Engineer: What is the target, and where is its site?

Analyst: It is the protein GrpE from the Parcubacteria group. The site is a largely helical surface, rich in aromatic and aliphatic side chains, with polar residues among them.

Engineer: The target sequence is: MGQEEKNLPAEMEKLQLKLLETEKQAQENLAGWQRAQADYANFKRETDQRQKDLFEFANAAFMTEFLPIYSHFKLALEHMPEGQRKIDWVIGIRHIKKQFQDWLKKYKIEEIKTIGELFNHNLHEAVTHEEQAGYKSETIFAEVQPGYTLNGKVLMPAKVKVAK

The starting design, a 90-residue minibinder, is: MFEMLLSALELIKKILKFLKDYAEEGSSEDKELESAIEEVEEEQEIVEEIEEDGDDFEEILEEYEGGYYFVMKMMVLIIVAILIMMKKNQ

The predicted pose of the binder on its target:
Amino acid sequence: MGQEEKNLPAEMEKLQLKLLETEKQAQENLAGWQRAQADYANFKRETDQRQKDLFEFANAAFMTEFLPIYSHFKLALEHMPEGQRKIDWVIGIRHIKKQFQDWLKKYKIEEIKTIGELFNHNLHEAVTHEEQAGYKSETIFAEVQPGYTLNGKVLMPAKVKVAK
Amino acid sequence: MFEMLLSALELIKKILKFLKDYAEEGSSEDKELESAIEEVEEEQEIVEEIEEDGDDFEEILEEYEGGYYFVMKMMVLIIVAILIMMKKNQ
């Protein structure tokens, strides 16, 4: 019937102890939650950096595959017969070629220098070594295929002919 | 995130429109170029939507790979179209 009548001070003390236990448990849970939030923040930061690195590698891989195709595009444009095309076609093609060149420079793609340079095995791949009048030994006298760098690192070596 | 891909698509679209202006109206080249321009515009919309609303890393990665493959495919189409049109104009 009524617990309140005889044991009220003892029931109050039991309730106070229960409240203290509950408050302690809540504080422990809050600390656990705060630690989990810190762990999540660290994980997110590491994951974001890994994603950035993956996109950078993907862009470099794309450029390695794209540049050979771009080189064929350049060759197709350069072999166009000169006197047979409308002047506006020639102007338009030069404009598009410049837009691609600017786009490549924007992404830090640079063409490797060849003719007149000394052969450098880090930048060039020799297709032939042959005697060539007018060039010193180990000097590049012809470019067979263009080469490219990304941020100064070689993506594709230039294929060249080297004077013996 | 998709800056390089979107800028590549825009350059490709400009080339396709330029080539279409020199294709004979109603030719197979004219129709193929028109279809390619529409495909580029659709790809641009997909990439832009994922860039704005994409929070799913798997979806973002799939479009990154698919978008670059699409760029490569379009460049090959452009080169072939140029070679065909140059031979016809001789």

How do they meet?

Analyst: All structures and binding outcomes here are predicted, not measured. The binder's first helix lies along target Trp89, Ile96, Phe100 and Trp103, while its third covers target Phe55, Phe62, Phe66 and Phe73.

Engineer: The first mutant of the binder is Y64L/M85L. What do those third-helix residues touch, and how does it fare?

Analyst: Tyr64 rests against target Phe55 and Ala58 and hydrogen-bonds to Asn59; Met85 has no lasting contact. The mutant scores above the starting design and becomes the parent for further mutations. Leu64 keeps only Phe55, and Leu85 makes no lasting contact either. Binder Val71 gains target Phe66, so the helix may settle better, though neither mutation can be credited alone.

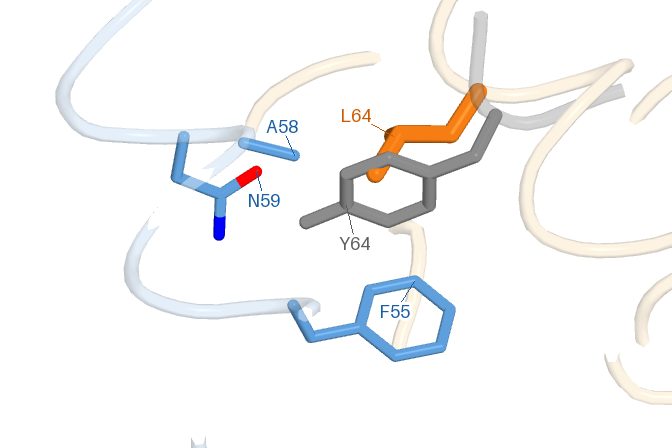
Y64L beside target Phe55, Ala58 and Asn59, with the old side chain gray, the new one orange and target residues blue. The close-ups each come from a single predicted structure, whose polar contacts are dashed; the text goes by what most predictions agree on, which may be fewer bonds.

Engineer: What about Y22F/F57Y?

Analyst: Tyr22, in the first helix, hydrogen-bonds to target Asp88 and the Trp89 backbone. Phe57, in the third, contacts target Gln51, Leu54 and Phe55. This one scores about level with the parent, which stays. Phe22 still touches Asp88 and Trp89 without the hydrogen bonds, and Tyr57 keeps only Gln51, suggesting that the lost interactions matter little.

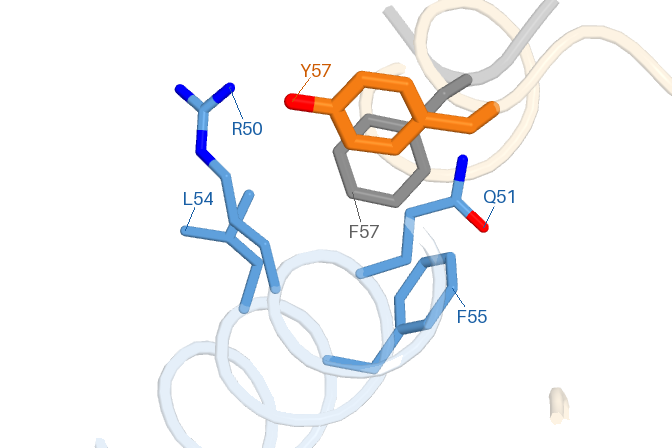
F57Y with target Arg50, Gln51, Leu54 and Phe55.

Engineer: And M4Y/M86W?

Analyst: Met4 sits among target Asn59, Phe62, Met63 and Tyr107; Met86, at the other end of the interface, touches target Met80. The pair scores far below the parent. Tyr4 loses Phe62 and a backbone hydrogen bond to Tyr107. Trp86 reaches more of the target, but central contacts with Phe66 and Phe73 slip. Either ring may be prying the helices away.

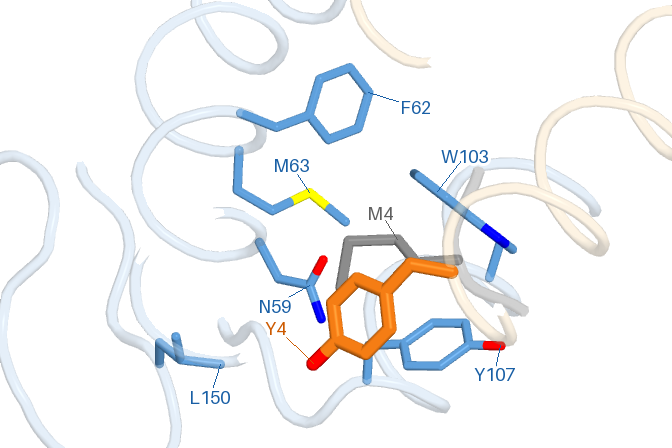
M4Y among target Asn59, Phe62, Met63, Trp103, Tyr107 and Leu150.

Engineer: How does S7I/L64F do?

Analyst: Ser7 hydrogen-bonds to target Trp103, and Leu64 leans on target Phe55. The result falls far below the parent. Ile7 touches Trp103 but cannot accept its hydrogen bond, while Phe64 regains Ala58. Losing the polar partner may hurt, as may restoring a ring at 64.

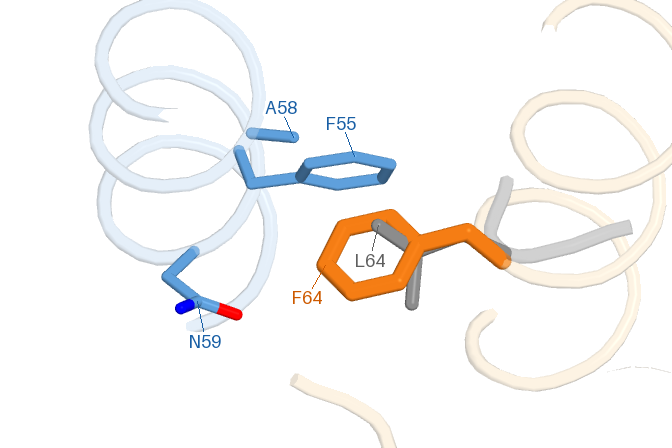
L64F next to target Phe55, Ala58 and Asn59.

Engineer: What happens with S7Y/K14S?

Analyst: Ser7 has that bond to Trp103, and Lys14, on the same helix, only grazes target Gln99. The mutant scores below the parent. Tyr7 lies against Trp103 without the hydrogen bond, and Ser14 still just brushes Gln99. With so little changing at 14, position 7 is the likelier cause.

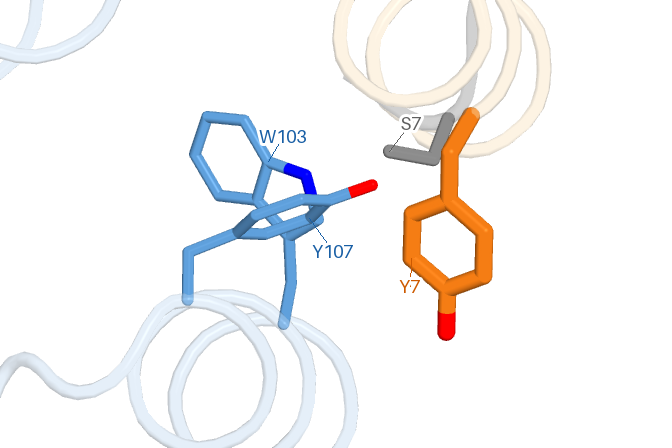
S7Y with target Trp103 and Tyr107.

Engineer: And Y22E/M86I?

Analyst: Tyr22 bonds to target Asp88 and Trp89, and Met86 meets target Met80. There is little to separate this mutant from the parent, which is kept. Glu22 touches Trp89 without the hydrogen bonds, and Ile86 holds Met80. Both edge positions seem tolerant of these changes.

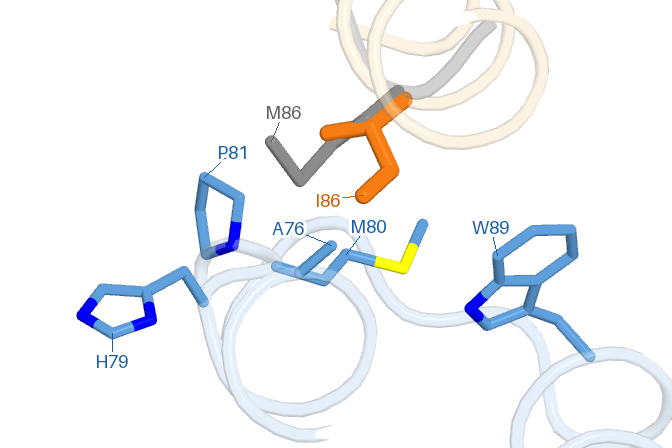
M86I near target Ala76, His79, Met80, Pro81 and Trp89.

Engineer: What does F18W/M72A do?

Analyst: Phe18 nestles against target Trp89, Gly92, Ile93 and Ile96. Met72, midway along the third helix, spans target Phe62, Glu65 and Ile69. Together the mutations score far below the parent. Trp18 keeps the same neighbors, but Ala72 scarcely reaches Ile69. A gap in the hydrophobic center is plausible, although the larger ring could contribute.

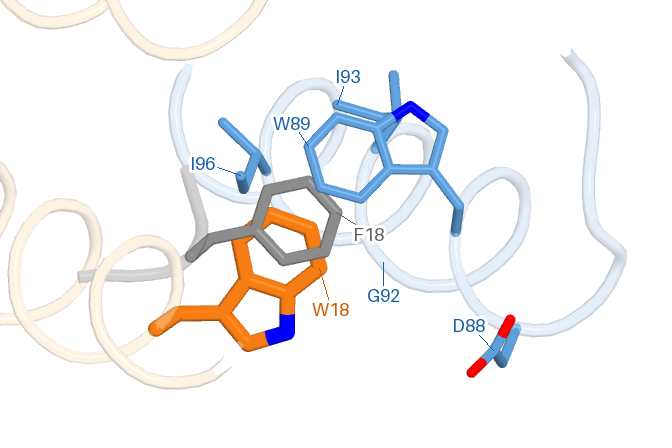
F18W against target Asp88, Trp89, Gly92, Ile93 and Ile96.

Engineer: How about S7Y/M72Y?

Analyst: These replace Ser7, bonded to target Trp103, and Met72, lying across target Phe62, Glu65 and Ile69. The parent scores far above this mutant. Tyr7 again lacks the hydrogen bond, and Tyr72 retains only Ile69. The drop exceeds that of S7Y/K14S, hinting that a rigid ring fits poorly at 72.

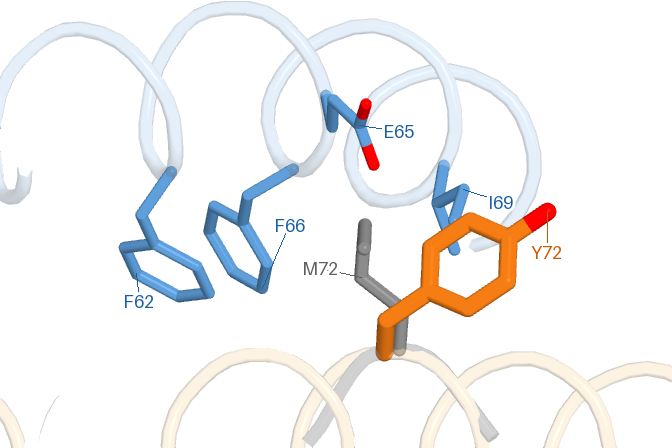
M72Y with target Phe62, Glu65, Phe66 and Ile69.

Engineer: And A8R/F18W?

Analyst: Ala8 tucks against target Trp103, and Phe18 occupies the patch around target Gly92. This mutant lands far below the parent. The binder adopts a different pose, with Arg8 near the target's likewise positive Lys106, so repulsion and bulk are possible causes. Trp18 keeps its partners, but it appears in both this mutant and F18W/M72A and remains suspect.

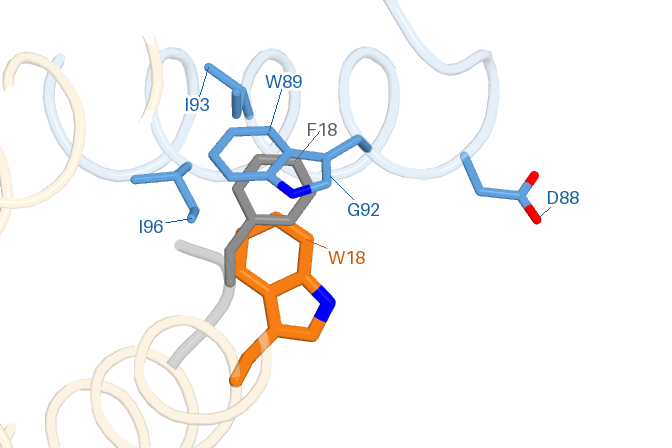
F18W shown with target Asp88, Trp89, Gly92, Ile93 and Ile96.

Engineer: What comes of S7E/Y22E?

Analyst: Ser7 hydrogen-bonds to target Trp103, and Tyr22 to target Asp88 and Trp89. The combination scores above the parent and takes its place, carrying Y64L/M85L along. Glu7 hydrogen-bonds to both Trp103 and Tyr107 and forms a salt bridge with target Lys106, while Glu22 simply touches Trp89. Y22E made little difference alongside M86I, so Glu7 is the probable source: its carboxylate suits these donors and the positive charge in a way isoleucine and tyrosine do not.

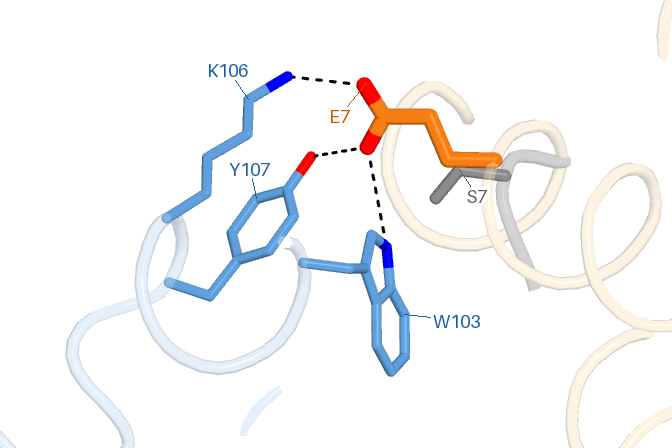
S7E with target Trp103, Lys106 and Tyr107.

Engineer: From that parent, how does F18I/I79V fare?

Analyst: Phe18 now covers target Gly92, Ile93 and Ile96, and Ile79 contacts target Ile69, His72 and Phe73. The score is about unchanged, so the parent stands. Ile18 trades Ile96 for Trp89, and Val79 gives up Ile69. Smaller hydrophobic side chains apparently suffice at both places.

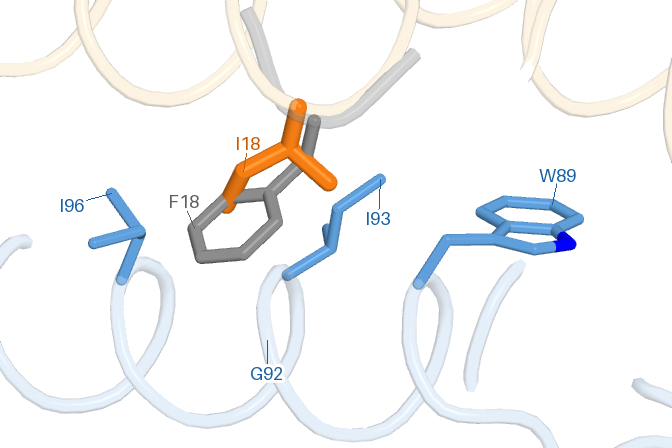
F18I beside target Trp89, Gly92, Ile93 and Ile96.

Engineer: And E38K/M86I?

Analyst: Glu38, on the second helix, has no lasting target contact. Met86 touches target Met80 and Pro81, with a backbone hydrogen bond to Gln84. The mutant scores on a par with the parent and is not kept. Lys38 stays clear of the target and Ile86 preserves those interactions, which probably explains the tie.

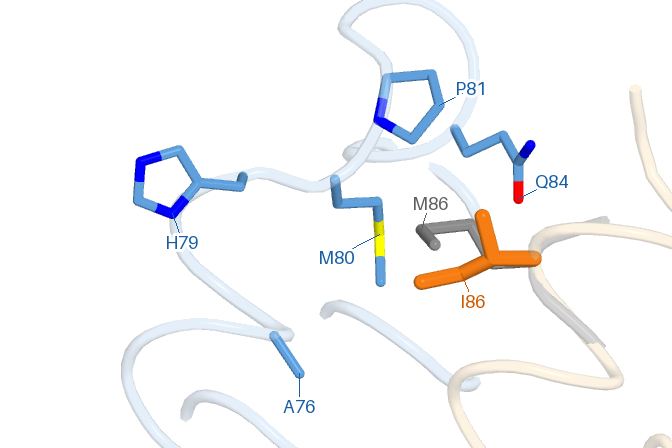
M86I with target Ala76, His79, Met80, Pro81 and Gln84.

Engineer: What about Y68Q/M72L?

Analyst: Tyr68 hydrogen-bonds to target Asn59 and leans on Phe62; Met72 now contacts target Phe62, Glu65, Phe66 and Ile69. Mutant and parent score much alike, and the parent remains. Gln68 keeps the bond and the Phe62 contact, and Leu72 keeps all of methionine's partners. Unlike alanine or tyrosine, leucine seems the right size and shape here.

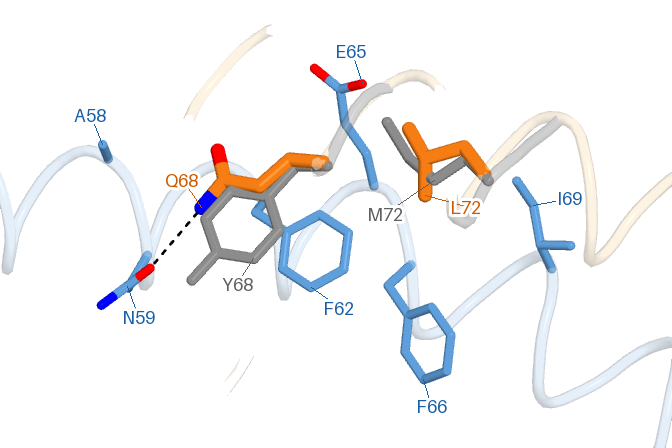
M72L and Y68Q with target Ala58, Asn59, Phe62, Glu65, Phe66 and Ile69.

Engineer: How does A8L/I78Y compare?

Analyst: Ala8 touches target Trp103, and Ile78 touches target Phe73. This pair scores below the parent. Leu8 adds target Phe62, Phe66 and Phe100, but Tyr78 loses steady contact, and binder Leu11, Lys14 and Ile15 each give up a partner. Leucine may wedge the first helix outward, or the loss at 78 may be responsible.

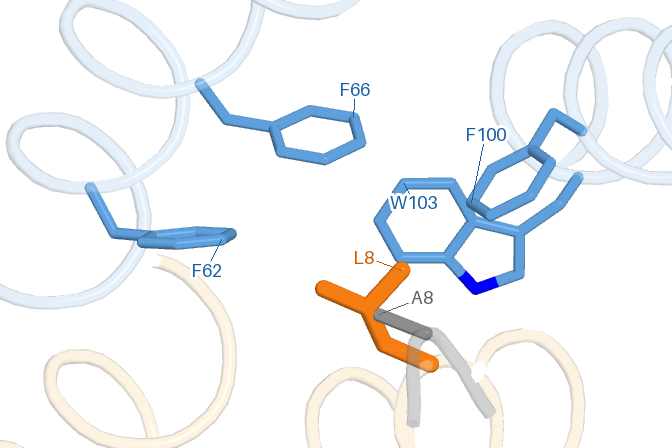
A8L among target Phe62, Phe66, Phe100 and Trp103.

Engineer: And F57Q/Y68Q?

Analyst: Phe57 lies against target Gln51, Leu54 and Phe55, and Tyr68 against target Asn59 and Phe62. It scores roughly even with the parent, which is retained. Gln57 keeps only Gln51, while Gln68 again bonds to Asn59 and touches Phe62. Neither ring appears essential.

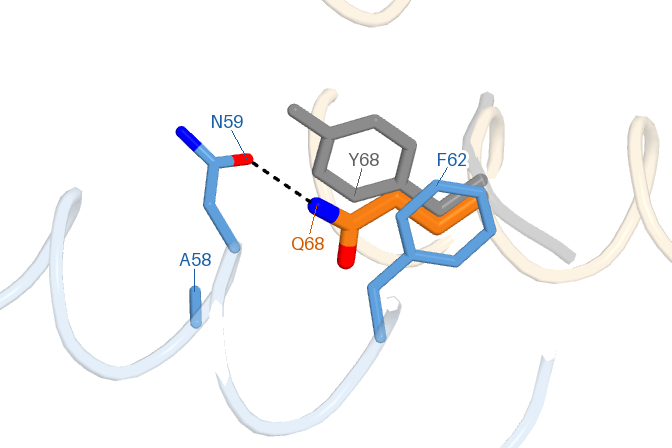
Y68Q near target Ala58, Asn59 and Phe62.

Engineer: Which design comes out best overall?

Analyst: The one carrying S7E/Y22E/Y64L/M85L, which scores above the start and has a confidently predicted interface. Its sequence is: MFEMLLEALELIKKILKFLKDEAEEGSSEDKELESAIEEVEEEQEIVEEIEEDGDDFEEILEELEGGYYFVMKMMVLIIVAILILMKKNQ

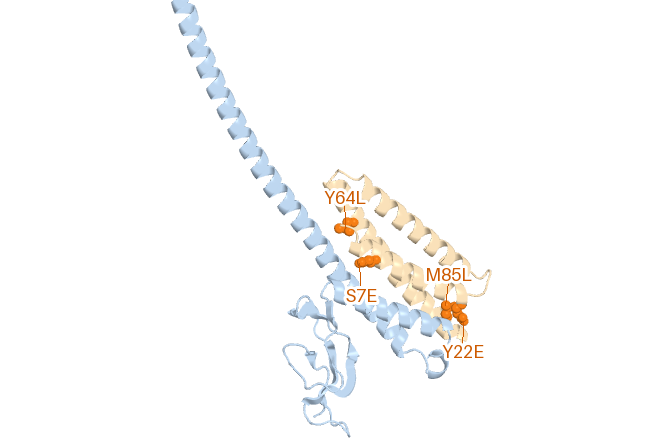
The whole final complex, with the target pale blue, the binder pale orange and side chains that differ from the start as orange spheres.

Engineer: So what does this target want from a binder?

Analyst: The predictions favor a hydrophobic center, with binder Met4, Leu11, Ile15, Val71, Met72 and Met75 covering the target's aromatic face, though several of these are never varied. Position 72 suits methionine or leucine, and 64 appears to suit leucine. They also favor glutamate at 7, facing target Trp103, Lys106 and Tyr107, and a hydrogen-bonding side chain at 68 is retained throughout for target Asn59. Position 18 accepts phenylalanine or isoleucine, and edge positions 22 and 57 tolerate polar residues.

The predictions disfavor isoleucine or tyrosine at 7, alanine or tyrosine at 72, and anything bulky or positive at 8. Larger rings at 4, 18, 64, 78 and 86 also call for caution. All these warnings come from paired mutations, so the blame on any single one is an inference.